User: Which surface of the UPF0102 protein Plabr_0158, from Planctomycetota, does this nanobody cover?

Target: MAPRWLRWPFGLLRPESSTGARGEKHAARYLRRLGLKIIGRNVHNRFGELDIVACDRDSIIFVEVRTRSSTRRGTPAETIGPAKQRTLSRAALSYLKSHGLLDRPARFDVITIVWDESGQPADFKHIENAFSPGE

Starting nanobody: QVQLQESGGGLVQAGGSLRLSCAASGSDFSSYDYGWYRQAPGKQRELVAHSGAFGNTKYADSVKGRFTISRDNAKNTVYLQMNSLKPEDTAVYYCNAAPVRIGDDDTEYWGQGTQVTVSS

Computed backbone of the complex, before any changes:
Amino acid sequence: MAPRWLRWPFGLLRPESSTGARGEKHAARYLRRLGLKIIGRNVHNRFGELDIVACDRDSIIFVEVRTRSSTRRGTPAETIGPAKQRTLSRAALSYLKSHGLLDRPARFDVITIVWDESGQPADFKHIENAFSPGE
Amino acid sequence: QVQLQESGGGLVQAGGSLRLSCAASGSDFSSYDYGWYRQAPGKQRELVAHSGAFGNTKYADSVKGRFTISRDNAKNTVYLQMNSLKPEDTAVYYCNAAPVRIGDDDTEYWGQGTQVTVSS
Repeated sequence: MAPRWLRWPFGLLRPESSTGARGEKHAARYLRRLGLKIIGRNVHNRFGELDIVACDRDSIIFVEVRTRSSTRRGTPAETIGPAKQRTLSRAALSYLKSHGLLDRPARFDVITIVWDESGQPADFKHIENAFSPGE
Repeated sequence: QVQLQESGGGLVQAGGSLRLSCAASGSDFSSYDYGWYRQAPGKQRELVAHSGAFGNTKYADSVKGRFTISRDNAKNTVYLQMNSLKPEDTAVYYCNAAPVRIGDDDTEYWGQGTQVTVSS
């Protein structure tokens, strides 16, 4: 496997070349521009992974980021199915417990991002309060 | 590199209107998110309006219905139309540009600011 420092054309992949990694970086910047503080990214615990953890003065906001290039049909799903909601909720509650944040309001938002064939912006949606972490 | 120059600030009576302009140069205008921020003395800088490269917009709650952000791609200019101005809108207004395409350089660019003063 080629090392990270190996450059195109002889490299396999840049560390952030995937559509998902690009989407998460853009989403994090967007959230900061809104005045939110990013307190975690790609957080893993025994229940799952949380894409972005942000906060305002009162609430903890878990943000699921969905991305697609326009070479695929359709838009990224804006809703999260019940099984995924349970996994994310358990991961979120574990995060809140371990950081002493259980007394704070918490929610999940969804950001969907579409890039066109040339890598230019095509579509962006921010769905606030898509669901709440369990209980 | 992107260079930003604000204009259109000044003194205006409460209830009046101003239009701020932000002329952008140096790079592909359409590849950036633009925003208007403001900072009053002793306060933190806050987002006023966001114009995303995806065609998305967002406004601070305090300005919704009164302020409108727009772009003119032919002039490489971002505008902030400010109507029904209130004394609490008094601040230095800054234009900001952030690249949308993720790469090695995630630099955001800021203008020098333009003063808006709203008198009672």

Reply: It covers a positively charged helix, including target Lys25, Arg29 and Arg33, and neighbouring strands and a loop bearing Ile113, Trp115, Pro121 and Phe124. Numbering is sequential along each chain, not by an antibody scheme. All structures and changes in binding here are predicted, not measured.

User: Would Asp105→Glu in CDR3 be a step backward for this binder?

Reply: No, it is a predicted step forward. Asp105 has no steady contact, while the longer glutamate just reaches target Lys25. Bringing negative charge nearer the basic helix may help. This becomes the best design so far.

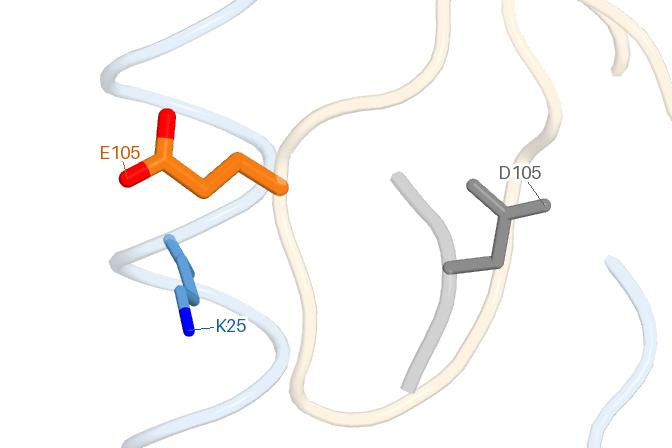
Asp105→Glu near target Lys25, with the old side chain gray, the new one orange and target residues blue. Only one of the repeated predictions is pictured each time, with dashes for its possible hydrogen bonds; the text follows the consensus of the predictions, so the two can differ.

User: Is it true that Pro99→Gly in CDR3 would leave binding unaffected?

Reply: No, predicted binding drops. The backbone hydrogen bond to target Arg29 survives, but binder Val100 loses contact with target Trp115. Proline's ring probably steadies the loop and positions its neighbour, so it stays.

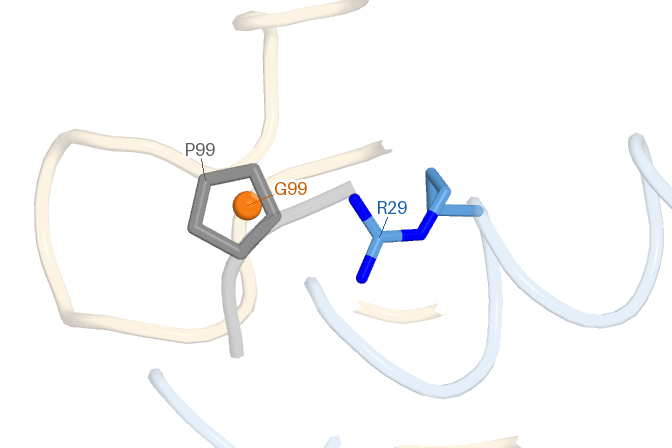
Pro99→Gly beside target Arg29.

User: Does the Ile102→Gly variant, also in CDR3, still hold onto the target as well?

Reply: No, it is predicted to hold far less well, with no reliable pose. Ile102 rests against target Arg22, and this version of the loop may depend on that support. The edit is set aside.

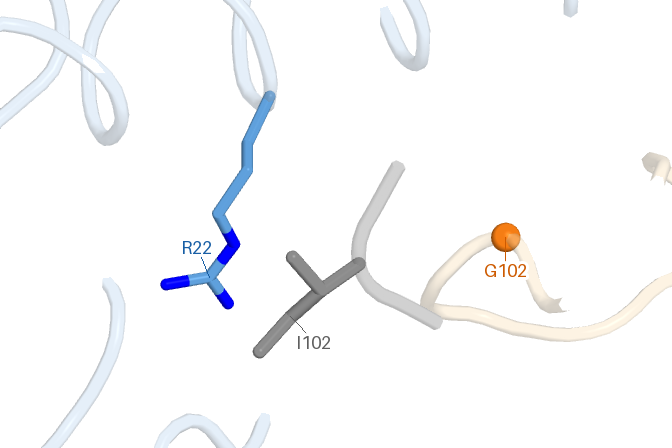
Ile102→Gly overlaid on the earlier pose, with target Arg22.

User: Would Gly35→Gln, at the end of CDR1, be a setback?

Reply: Yes, predicted binding worsens sharply, and the placement becomes uncertain. Gly35 only grazes target Arg33, which hydrogen-bonds to binder His50 and Asn96. A glutamine could crowd that arrangement, so glycine remains.

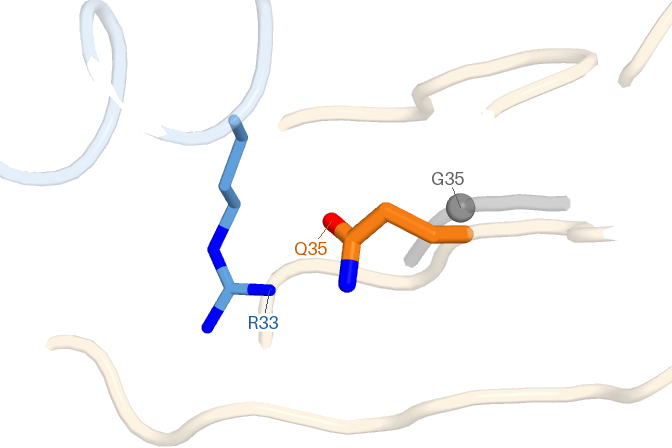
Gly35→Gln beside target Arg33.

User: Would Ser31→Ala and Tyr34→Pro in CDR1, with Phe54→Trp in CDR2, leave binding unchanged?

Reply: No, predicted binding falls steeply, leaving no dependable pose. Ser31 and Tyr34 lightly touch target Gln120 and Arg33 respectively. Phe54 nestles among target His26, Ile113, Trp115 and Pro121 through Phe124. Tryptophan may fit poorly there, or proline may distort the backbone, but the effects cannot be separated. None is kept.

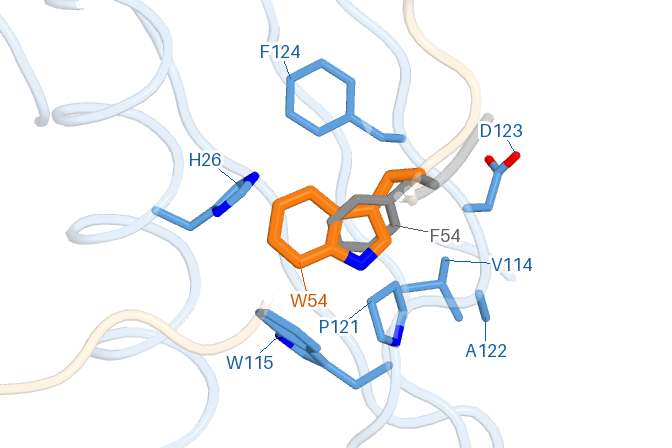
Phe54→Trp overlaid on the earlier pose, with target His26, Trp115, Pro121 and Phe124.

User: Does the Asn56→Gly variant in CDR2 hold on as well as the best design so far?

Reply: No, it fares far worse in the prediction and finds no convincing pose. Asn56 lies against target Phe124. Glycine removes that side chain and may also loosen the loop carrying binder Phe54. Asparagine stays.

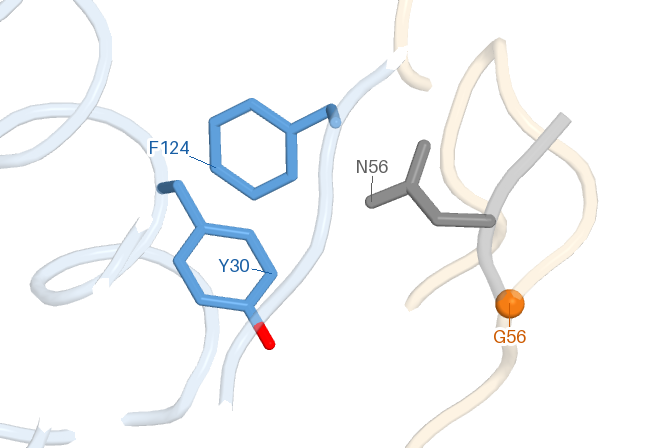
Asn56→Gly near target Tyr30 and Phe124.

User: Would Phe54→Gln be a step backward?

Reply: Yes, a large predicted one, with no trustworthy pose. Glutamine puts a flexible, polar side chain where a flat ring meets target Ile113, Trp115 and Phe124. This largely nonpolar pocket seems to suit the ring, which is retained.

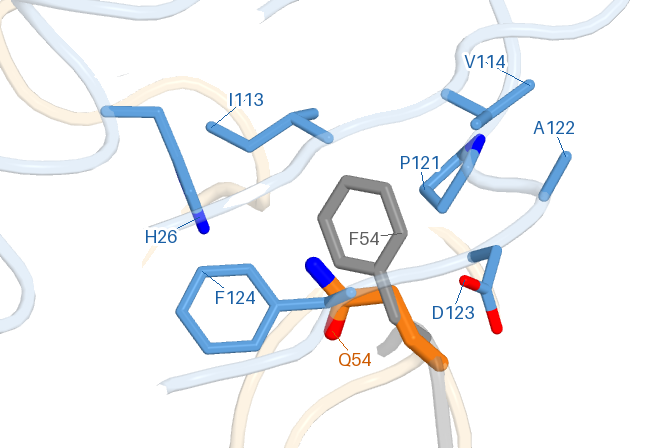
Phe54→Gln overlaid on the earlier pose, with target His26, Ile113, Pro121 and Phe124.

User: Is binding unaffected by Asp33→Tyr in CDR1 with Asn96→Glu and Ala98→Tyr in CDR3?

Reply: No, it is expected to drop greatly, and no pose is credible. Asp33 forms a salt bridge with target Arg29, Ala98 sits against that arginine, and Asn96 hydrogen-bonds to target Arg33. Lost charge pairing or added bulk could be responsible, though no edit is isolated. All are discarded.

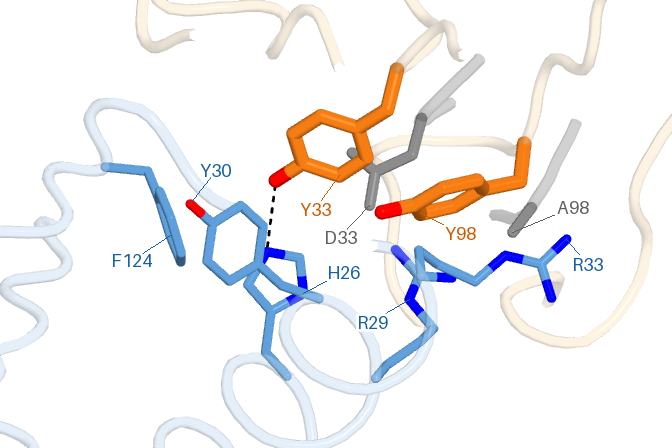
Asp33→Tyr and Ala98→Tyr near target His26, Arg29, Tyr30 and Arg33.

User: With Asn56→Asp in CDR2, plus Ala98→Val and Arg101→Ile in CDR3, does the binder hold on as well?

Reply: Yes, and it is predicted to hold better. Asp56 keeps the contact with target Phe124, and Val98 the one with target Arg29. Arg101 has no steady partner, whereas isoleucine brushes target Gly119. The set makes the binder more negative, which plausibly suits the basic helix, but no single edit can take the credit. All three enter the best design so far.

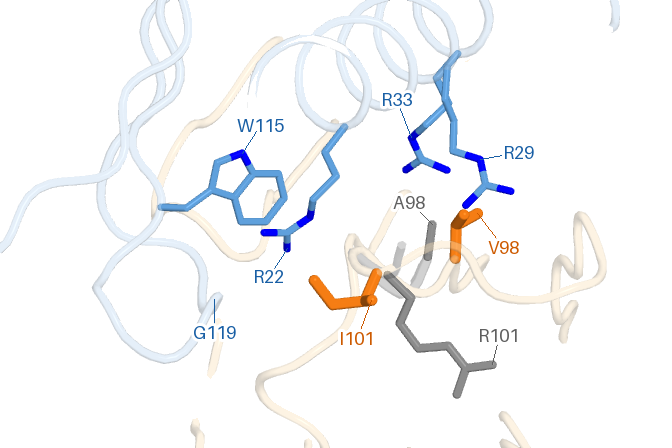
Arg101→Ile and Ala98→Val near target Arg29, Arg33, Trp115 and Gly119.

User: Would Phe54→Val set the binder back?

Reply: Yes, modelled binding is much worse, without a reliable pose. Valine is nonpolar but short and branched, and probably cannot span the pocket from target His26 to Phe124. Hydrophobicity alone seems insufficient, so phenylalanine stays.

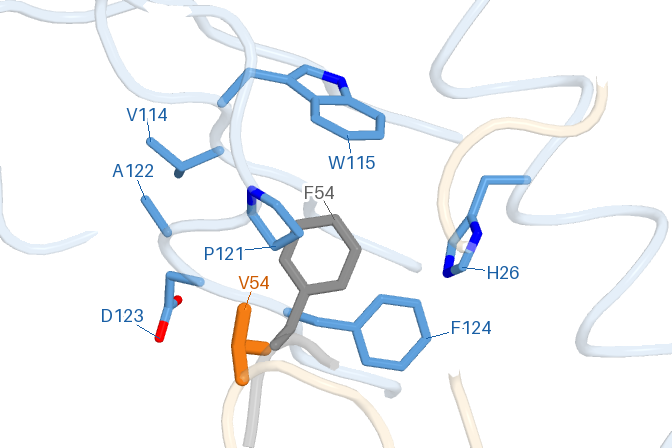
Phe54→Val overlaid on the earlier pose, with target His26, Trp115, Pro121 and Phe124.

User: Would Asn96→Tyr, Pro99→Gln and Asp106→Tyr, all in CDR3, leave binding as it is?

Reply: No, computed binding drops heavily, and the pose is in doubt. Asn96 hydrogen-bonds to target Arg33, while target Arg29 has a backbone hydrogen bond with Pro99 and a salt bridge with Asp106. The variant gives up a small polar group, a rigid ring and a negative charge together, so the cause is unresolved. It is not kept.

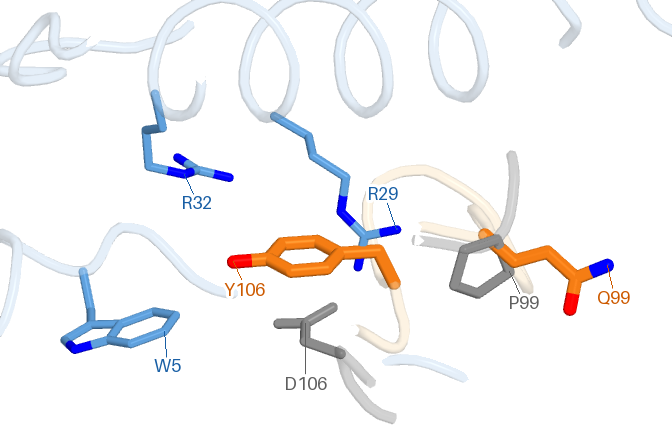
Asp106→Tyr and Pro99→Gln overlaid on the earlier pose, with target Trp5, Arg29 and Arg32.

User: If Ile102→Gly is made in the present best design, does it still hold on as well?

Reply: Yes, and this time predicted binding improves. Here Ile102 only skims target Arg29, instead of resting on Arg22. Gly102 makes a backbone hydrogen bond to Arg29, and binder Gly103 gains one to target Lys25. Binder Glu105 now leans on Lys25 and forms a salt bridge with target Arg32.

Glycine apparently lets the loop settle against the helix. The edits at binder positions 56, 98 and 101 are all that separate this from the earlier attempt, so an edit's value can depend on its surroundings. This is now the best design so far.

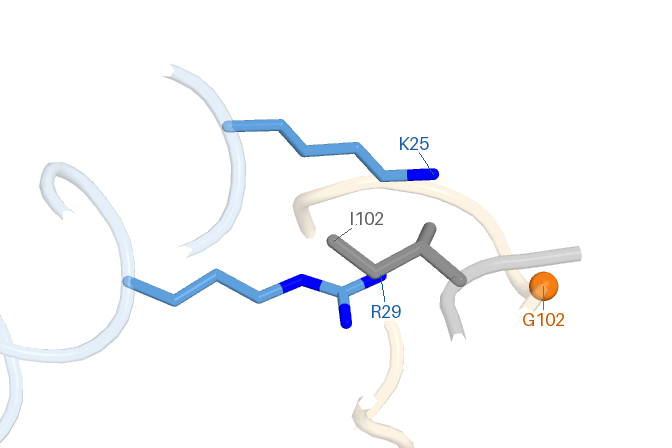
Ile102→Gly beside target Lys25 and Arg29.

User: Would Phe54→Leu and Lys58→Arg in CDR2, with Asn96→Thr in CDR3, be a step backward?

Reply: Yes, predicted binding worsens greatly, with no convincing pose. Leucine lacks the ring that fills the pocket. Arginine keeps the charge but changes the shape of Lys58, which touches target Leu34 and pairs with target Glu128. Threonine may miss Asn96's hydrogen bond to target Arg33. Any of these could matter, and none is adopted.

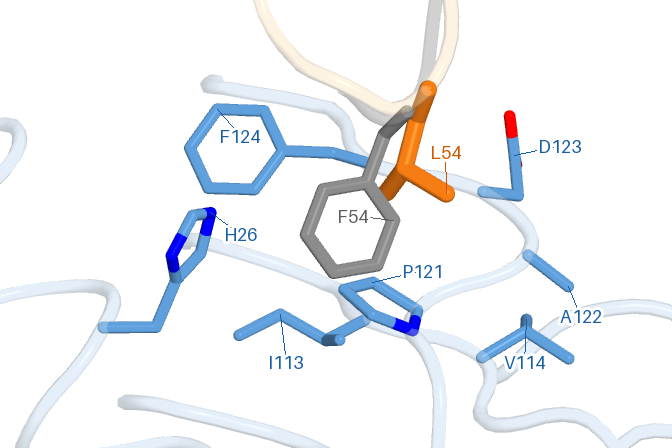
Phe54→Leu among target His26, Ile113, Pro121 and Phe124.

User: Is binding indifferent to Ser31→His in CDR1, Asp56→Phe in CDR2 and Pro99→Tyr in CDR3?

Reply: No, it is predicted to fall sharply, and the placement is unreliable. Ser31 grazes target Gln120, Asp56 lies against target Phe124, and Pro99's backbone bonds to target Arg29. Aromatic rings at these small positions may crowd the interface, and losing proline may loosen CDR3. Their shares are unknown, and the variant is dropped.

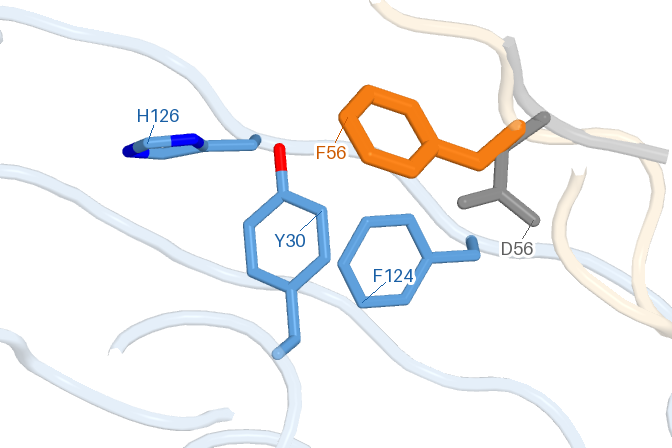
Asp56→Phe overlaid on the earlier pose, with target Tyr30, Phe124 and His126.

User: Does the Gly102→Ser variant hold on as well as before?

Reply: No, it is expected to hold less well. Serine has no steady contact, so the backbone bond to target Arg29 disappears. Binder Ile101 gains contact with target Pro121, but binder Glu105 loses its salt bridges to target Arg32 and Arg41. Even a small side chain seems to disfavor this loop shape, so glycine stays.

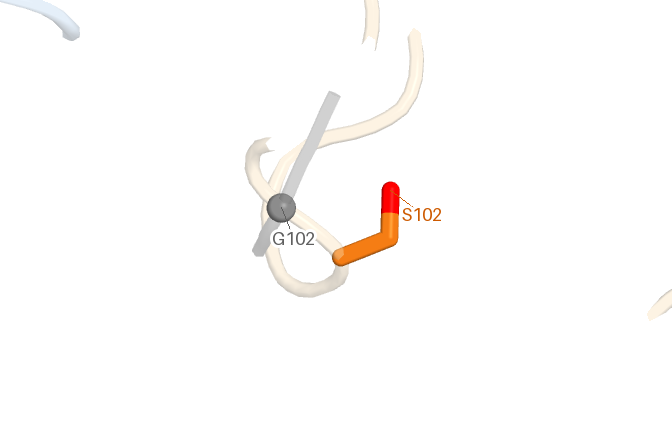
Gly102→Ser, with no target residue close enough to be drawn.

User: Which design comes out best overall?

Reply: The one carrying Asn56→Asp, Ala98→Val, Arg101→Ile, Ile102→Gly and Asp105→Glu. It is predicted to bind far better than the starting nanobody, with moderate confidence in the modelled interface.

Final nanobody: QVQLQESGGGLVQAGGSLRLSCAASGSDFSSYDYGWYRQAPGKQRELVAHSGAFGDTKYADSVKGRFTISRDNAKNTVYLQMNSLKPEDTAVYYCNAVPVIGGDEDTEYWGQGTQVTVSS

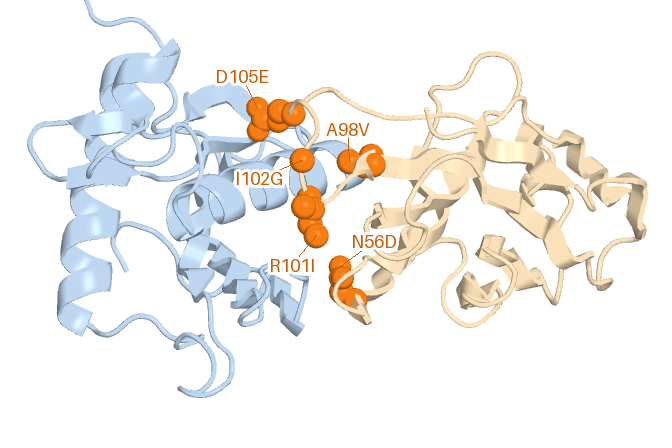
The final complex, with the target pale blue, the binder pale orange and the changed side chains as orange spheres.

User: What does this target want from a binder?

Reply: The predictions favor phenylalanine at binder position 54, in the pocket lined by target His26, Ile113, Trp115, Pro121 and Phe124, with a small polar or acidic residue at 56. Binder His50 and Asn96 hydrogen-bond to target Arg33, and Lys58 pairs with target Glu128, though none of these is tested alone.

Along the basic helix, they favor a CDR3 that offers backbone hydrogen bonds and negative charge. That means rigid Pro99 beside nonpolar Val98, Val100 and Ile101, then Glu105 reaching target Arg32 and Arg41. Glycine at 102 is favored only with the edits at 56, 98 and 101 in place.

They disfavor glutamine or valine at 54, glutamine at 35, glycine at 56 or 99, and serine at 102. Combinations that add aromatic bulk near target Arg29 and Arg33 also fare poorly.